# Nanobody design against a Bacteroidota phosphoesterase

The target is a phosphoesterase from Bacteroidota, possibly one domain of a larger protein. Its site mixes hydrophobic and aromatic side chains with exposed backbone groups, lysines, arginines and acidic residues. A binder has to cover the nonpolar surface while leaving each polar group either a partner or access to water.

Target sequence: MQIGILSDTHGFLPEDVYNFFKNCDEIWHAGDIGDIKIITNLNKIANTIAVYGNIDNNSIRLKLPDEIFFERNNLKIYLKHTIGYPNKYQNNALSKLIKYKPDIVVTGHSHILQIIYDKKYKWLFINPGAAGIYGPHNKITLVKLTLENAKIINAKIFEKEKTI

Starting nanobody: QVQLQESGGGLVQAGGSLRLSCAASGSLSGANSVGWYRQAPGKQRELVAHSFGGGFIDYADSVKGRFTISRDNAKNTVYLQMNSLKPEDTAVYYCNAYRASADFPGERYWGQGTQVTVSS

In silico complex, binder last:
Amino acid sequence: MQIGILSDTHGFLPEDVYNFFKNCDEIWHAGDIGDIKIITNLNKIANTIAVYGNIDNNSIRLKLPDEIFFERNNLKIYLKHTIGYPNKYQNNALSKLIKYKPDIVVTGHSHILQIIYDKKYKWLFINPGAAGIYGPHNKITLVKLTLENAKIINAKIFEKEKTI
Amino acid sequence: QVQLQESGGGLVQAGGSLRLSCAASGSLSGANSVGWYRQAPGKQRELVAHSFGGGFIDYADSVKGRFTISRDNAKNTVYLQMNSLKPEDTAVYYCNAYRASADFPGERYWGQGTQVTVSS
Repeated sequence: MQIGILSDTHGFLPEDVYNFFKNCDEIWHAGDIGDIKIITNLNKIANTIAVYGNIDNNSIRLKLPDEIFFERNNLKIYLKHTIGYPNKYQNNALSKLIKYKPDIVVTGHSHILQIIYDKKYKWLFINPGAAGIYGPHNKITLVKLTLENAKIINAKIFEKEKTI
Repeated sequence: QVQLQESGGGLVQAGGSLRLSCAASGSLSGANSVGWYRQAPGKQRELVAHSFGGGFIDYADSVKGRFTISRDNAKNTVYLQMNSLKPEDTAVYYCNAYRASADFPGERYWGQGTQVTVSS
């Protein structure tokens, strides 16, 4: 199965998602959505699972959870906007992660693209970077993950210079 | 569309117990998570407990060891057993569920809430 992964749209959805995610079975949004219409538009491409982030208003927070534990293709996934990063996880998040033992951890917040296998805890850490134009990042990024037979097959990256 | 209805709230003395129930009109087996939140007057709605797929359960620190969430998918019902109740547990308690389906955008559903009042 193919999965589109993005975060930190901050009210802007780049047109590139329609081509890069067009054959995805599912989309995961790691928060700081900015406008609920972004989720509506992503759902036109594929079923979208989303969490809210720190900039999301009360209307979005009533519609979306802050974190999700779920399974796909016999792999365990944890999705939350803010957890830190390898060797610097937040204590509250780390205690949940150690107990749950996910195969894949997806986060956002930093606007920094990271795809790192965490050897200490044996999970794939993904921050897809920022898909939107608001913030300190220089590039718009998207990730496409391929899962098959209870395995992570590959992760493809879309990058484009952020032009205002 | 899933409709949620809470019951089991009421007035109880400190140190007492209550069991809340949340009946769903649709299947909870398709839900990604089910949970309980609470809201005191003038305060934000806060997490009490989540039950996720795969049997993972999470509690707020303020209720850990005192409250127990459970669910019965055959009965489409979520429970919250509340023991050793304190005056600061006084709030409206809301059941919720999150589900995403192939036909609809993922949304959280909320019940109407049930009042819990803990007297000193």

All structures and outcomes here are computed rather than measured, so every statement about binding is a prediction from a modelled interface. Residues are numbered sequentially along each chain, without an antibody numbering scheme. Each round is made from, and compared with, the best design so far, called the template.

In the starting model, the binder's CDR2 places F52 against target E67 and F69, and F56 against target F69, K99 and Y100. Binder D58 forms a salt bridge with target K96 but lies near the like charge of target E67. In CDR3, Y98 rests on target P65 and I68, A100 meets target I49, and E107 pairs with target K63. Binder R108 and framework residue W110 engage the target stretch from R61 to P65.

## Round 1: F56M/Y98N

With F56M in CDR2 and Y98N in CDR3, predicted binding is weaker. The two original rings cover separate target patches, F69, K99 and Y100 for the first and P65 and I68 for the second. The variant has no reliable pose. Lost aromatic packing is a plausible cause, but neither change can be singled out.

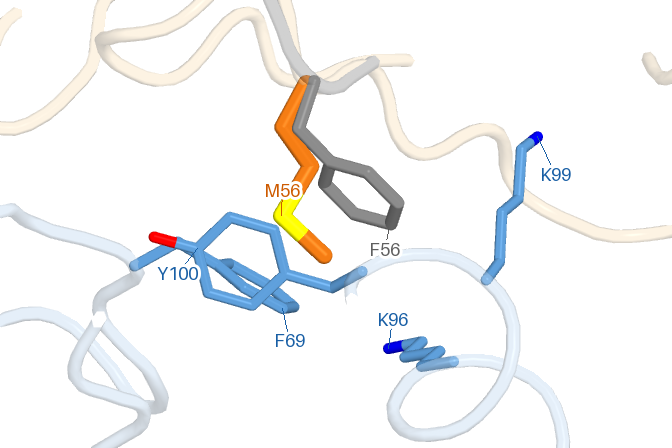
F56M laid onto the earlier design's pose beside target F69, K96, K99 and Y100, with the old side chain gray, the new one orange and target residues blue. Dashes in these pictures mark polar contacts in a single prediction; the text counts only contacts that most of the models share.

## Round 2: A100L

A100L in CDR3 is predicted to be neutral, and the template stays. Leucine keeps alanine's contact with target I49 and extends to F70. Binder N32 also gains a hydrogen bond to the target F69 backbone, and binder R45 meets target L62. There is evidently room for a larger side chain, though the added contacts bring no clear advantage.

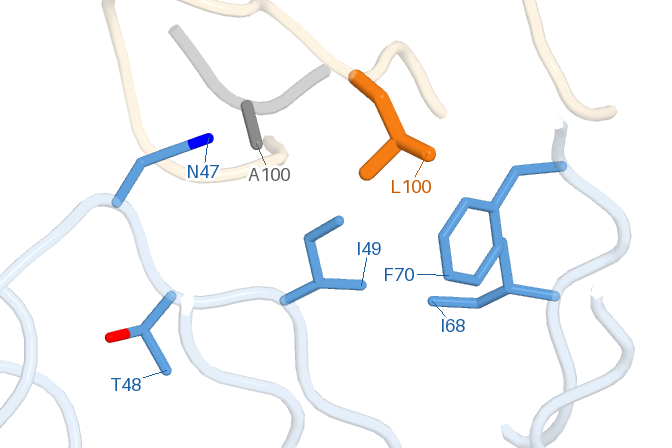
A100L with target N47, T48, I49, I68 and F70.

## Round 3: G53S

The CDR2 change G53S ranks higher and becomes the template. Glycine only grazes target F69, whereas serine hydrogen-bonds to its backbone. Satisfying a polar group on this target strand may account for the gain, even though binder R108 stops packing against target L62.

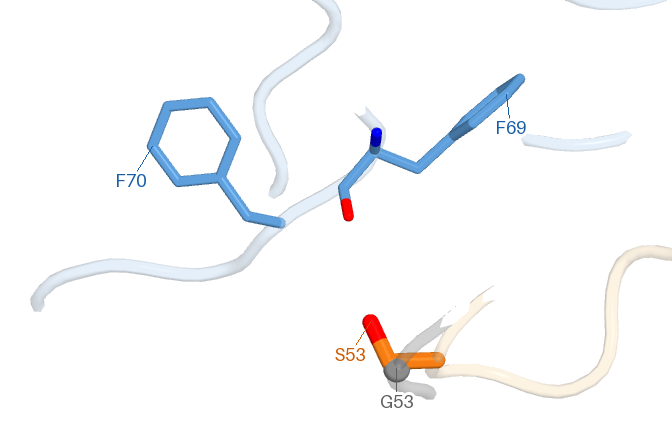
G53S with target F69 and F70.

## Round 4: S53P/P105L

Combining S53P in CDR2 with P105L in CDR3 is predicted to impair binding. In the template, S53 bonds to the target F69 backbone, while P105 only brushes target N43, N47 and T48. The variant cannot be placed with confidence. Proline removes the hydroxyl and backbone NH and constrains the loop, which may be the problem, but the leucine could also contribute.

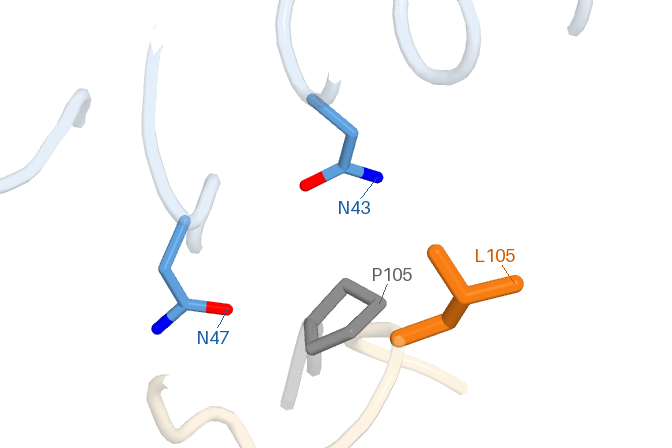
P105L with target N43 and N47.

## Round 5: F104S

F104S in CDR3 leaves the ranking about the same and is not kept. Both phenylalanine and serine make only marginal contact with target N47, which suggests that this ring contributes little to the interface.

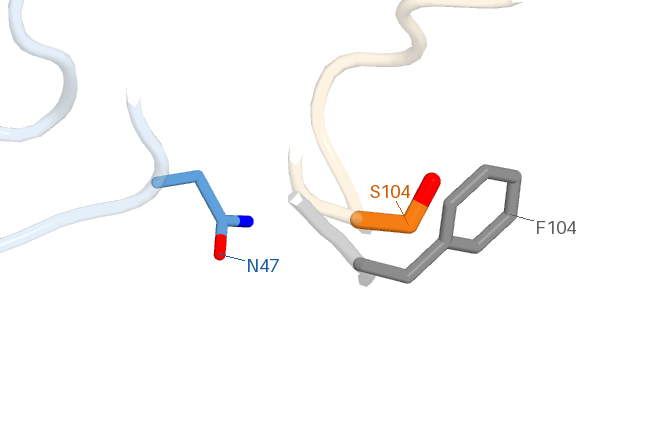
F104S with target N47.

## Round 6: F56V/F104L

Predicted binding is essentially unchanged by F56V/F104L, so the template stands. Its F56 lies against target F69, K96 and K99, whereas valine contacts target Y100 instead. Binder L104 stays at the fringe near target N47. Binder D58 gains packing with target K96, and binder G106 loses its backbone hydrogen bond to target T48. An aromatic ring appears dispensable at position 56, at least in this pairing.

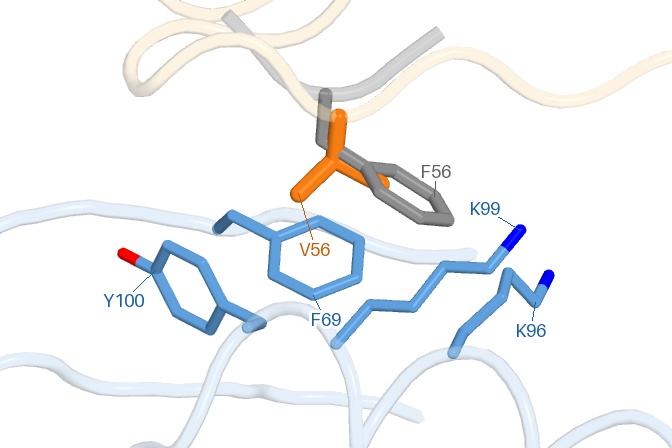
F56V with target F69, K96, K99 and Y100.

## Round 7: Y98T

Y98T gives a far poorer predicted binder. The CDR3 tyrosine spans target P65 and I68, and the threonine variant has no dependable pose. A short, branched side chain probably cannot replace the broad surface that the ring offers to this nonpolar patch.

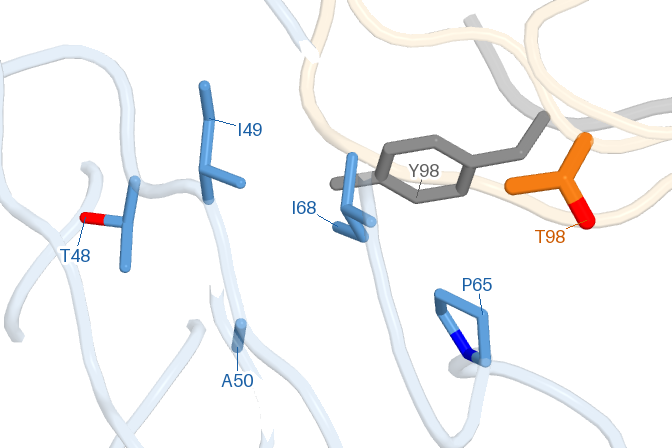
Y98T with target T48, I49, A50, P65 and I68.

## Round 8: R108G

R108G in CDR3 ranks lower. Arginine hydrogen-bonds to the backbone of target R61 and L64 and lies along K63 and L64, while its own backbone pairs with that of target K63. The glycine variant's pose is uncertain. Removing the side chain likely costs both hydrogen bonding and packing, and may loosen the loop.

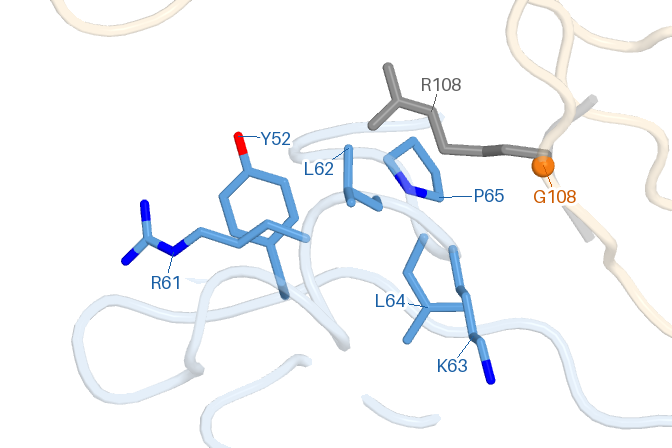
R108G with target Y52, R61, L62, K63, L64 and P65.

## Round 9: F52Y

The binder change F52Y, in CDR2, is predicted to be neutral and is not carried forward. The ring still sits against target E67 and F69, and the new hydroxyl hydrogen-bonds to E67. That bond may do little more than repay the cost of displacing water from the two polar groups.

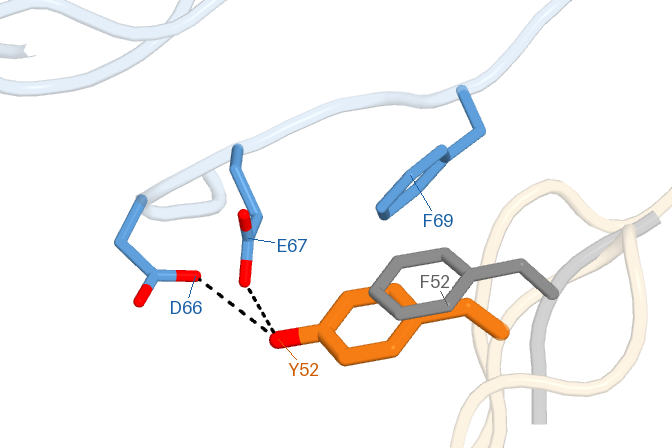
Binder F52Y with target D66, E67 and F69.

## Round 10: A102P/G106Q

Together, the CDR3 changes A102P/G106Q are predicted to improve binding, and both enter the template. Position 102 gives up a backbone hydrogen bond to target N47, leaving proline in light contact with N47 and R72. Position 106 trades its backbone bond with target T48 for glutamine packing against N47 and T48.

Binder A100 shifts from target I49 to F70, and its backbone gains a hydrogen bond to target R72. Binder R108 loses its bond to the target L64 backbone. Proline may stiffen the loop while glutamine adds contact surface, but their separate contributions are unknown.

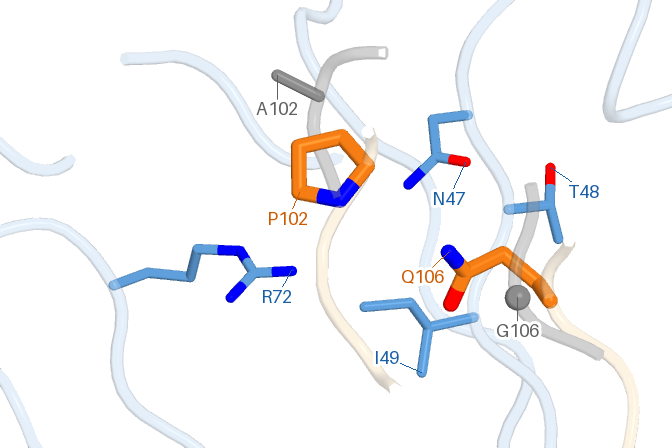
G106Q and A102P with target N47, T48, I49 and R72.

## Round 11: F56L

F56L makes a better predicted binder and is carried forward. Leucine retains the ring's contacts with target F69, K99 and Y100 and drops the one with K96. It may fit more comfortably between the aromatic rings and the lysine's hydrocarbon stem, although the contacts alone do not explain the gain.

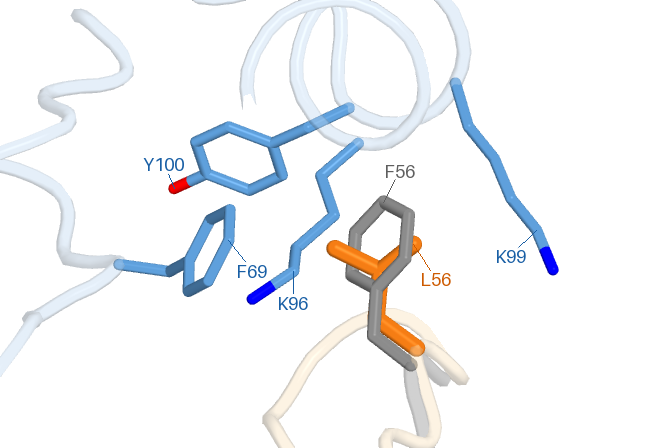
F56L with target F69, K96, K99 and Y100.

## Round 12: G54T

With G54T in CDR2, predicted binding is much weaker. Glycine has no persistent target contact, while threonine reaches target F69 and Y100, and binder L56 loses Y100. CDR3 contacts also shift: A100 moves from target F70 to I49, P102 packs against target R72, and Q106 exchanges target N47 for a bond to the A50 backbone. Threonine may compete with L56 for space or distort a turn that needs glycine.

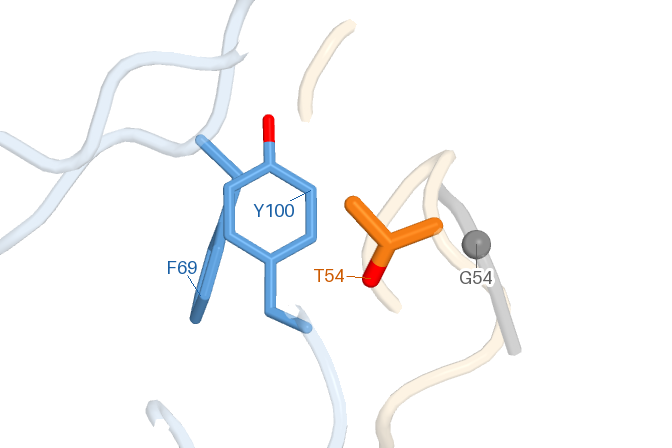
G54T with target F69 and Y100.

## Round 13: L56K

L56K is predicted to be strongly deleterious. Leucine nestles against target F69, K99 and Y100, and no trustworthy pose emerges with lysine. A positive charge probably suits neither the aromatic surface nor the nearby target lysines K96 and K99.

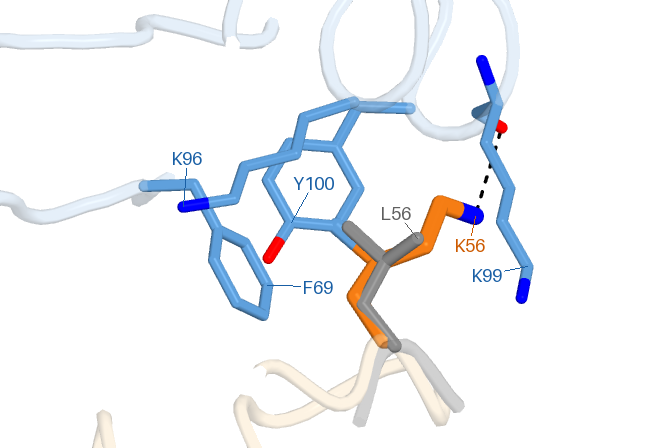
L56K with target F69, K96, K99 and Y100.

## Round 14: Y98L

Y98L ranks lower than the template. Leucine still touches target P65 and I68, but binder L56, A100 and Q106 lose target Y100, F70 and N47, respectively. In return, binder D58 packs against target K96, and binder P102 gains target R72 and a backbone bond to N47. Hydrophobicity alone seems insufficient at position 98, where the ring's size and shape may help seat the binder.

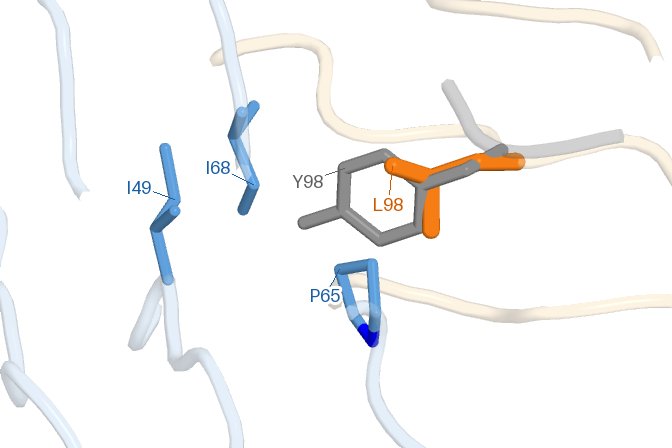
Y98L with target I49, P65 and I68.

## Round 15: L56F/E107Y

The pair L56F/E107Y is predicted to impair binding. Phenylalanine regains target K96 but loses Y100. In CDR3, E107 by now only skims target K63, whereas tyrosine lies against I36, K63 and L64. Binder N32 gains target I68, binder S53 regains its bond to the target F69 backbone, and binder A100 swaps target F70 for I49. Reversing round 11 may explain the decline, so the effect of the tyrosine remains open.

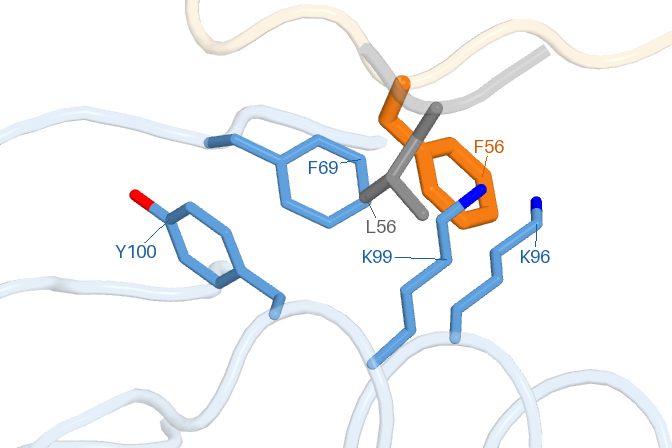
L56F with target F69, K96, K99 and Y100.

## Round 16: F104K

F104K ranks far lower. The template's phenylalanine has no lasting target contact, and lysine adds a bond from its backbone to target N47. Binder L56, A100 and Q106 lose target Y100, F70 and N47, while binder N32, D58 and A100 gain packing with target I68, K96 and I49. Since serine and leucine are tolerated here on an earlier template, the cause may be the positive charge or the altered loop context rather than simple loss of the ring.

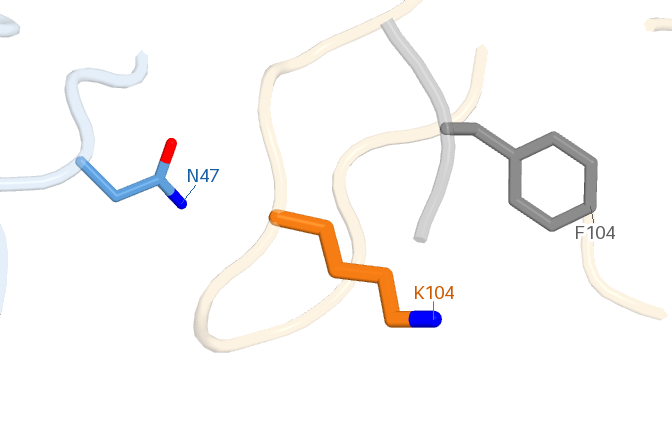
F104K with target N47, the old binder laid onto the new pose.

## Round 17: A100V/F104K

A100V/F104K yields a poorer predicted binder. Valine contacts target I49, I68 and F70 but lacks alanine's backbone bond to R72. The backbones of binder K104 and S101 bond to target N47, and binder D58 and P102 gain packing with target K96 and R72. Binder Q106 leaves target N47 and T48, and binder R108 loses its backbone pairing with target K63. The drop is smaller than with F104K alone, so valine's wider packing may partly compensate.

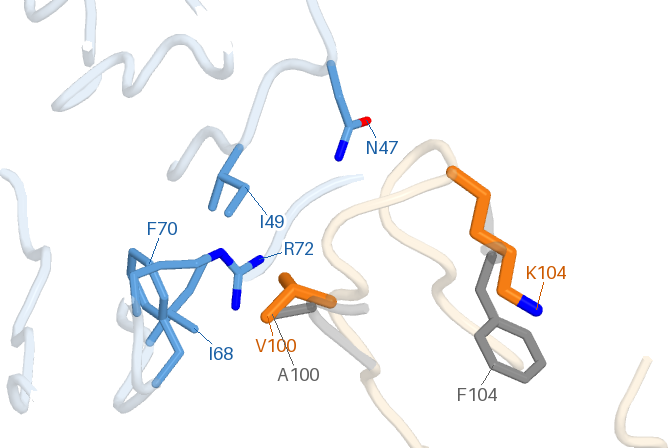
A100V and F104K with target N47, I49, I68, F70 and R72.

## Round 18: A31I

Predicted binding is much weaker with A31I in CDR1. Neither side chain makes steady contact with the target, so direct contacts do not explain the result. Binder A100 loses target F70 and binder Q106 loses target N47 and T48, while binder N32, D58 and P102 gain packing with target I68, K96 and R72. The bulkier residue may act indirectly by shifting neighbouring loops.

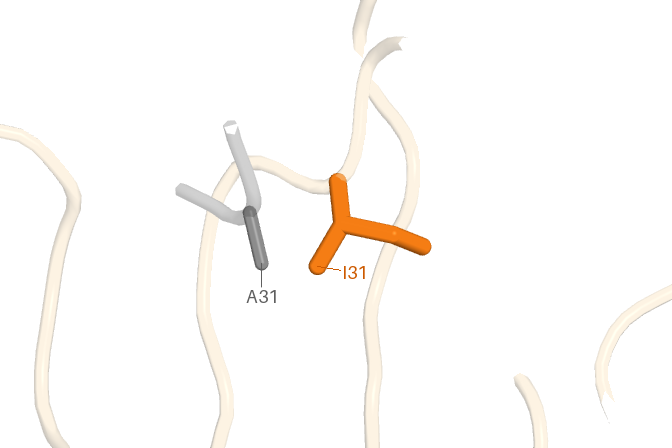
A31I, with no target residue close enough to be drawn.

## Final design: G53S/F56L/A102P/G106Q

The best design is the template from round 11. It ranks far higher than the starting nanobody, and its interface is predicted with moderate confidence.

Final sequence: QVQLQESGGGLVQAGGSLRLSCAASGSLSGANSVGWYRQAPGKQRELVAHSFSGGLIDYADSVKGRFTISRDNAKNTVYLQMNSLKPEDTAVYYCNAYRASPDFPQERYWGQGTQVTVSS

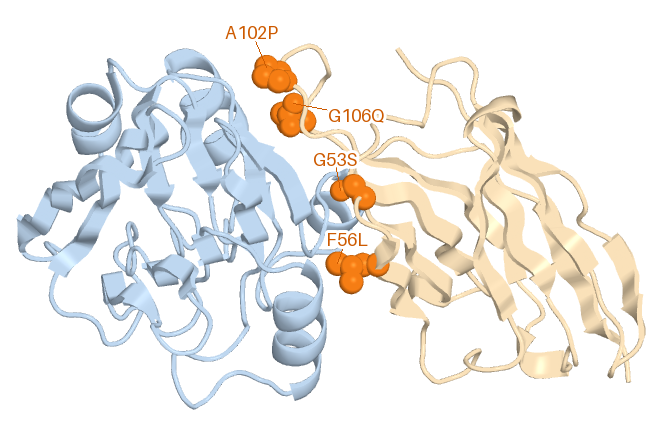
The whole final complex, with the target pale blue, the binder pale orange and side chains that differ from the start as orange spheres.

## What this target wants from a binder

In CDR3, the predictions favor tyrosine at 98 over target P65 and I68, and arginine at 108 along the target's R61 to P65 stretch. Every variant that replaces either ranks lower. They also favor P102 and Q106 as a pair, with the glutamine against target N47, T48 and I49 and binder A100 meeting target F70 and R72. Framework R45 and W110 cover target L62, although neither is varied.

In CDR2, the predictions favor an uncharged, hydrophobic residue at 56, preferably leucine, against target F69, K99 and Y100. Either phenylalanine or tyrosine serves at binder position 52, and binder D58 keeps its salt bridge with target K96. Serine is preferred to glycine at 53, though in the final model the hydrogen bond to the target F69 backbone comes from binder N32.

The predictions disfavor lysine at binder positions 56 and 104, and bulkier, branched replacements for binder G54 and A31. Residues with no steady target contact can still matter greatly, and a new contact does not by itself strengthen predicted binding.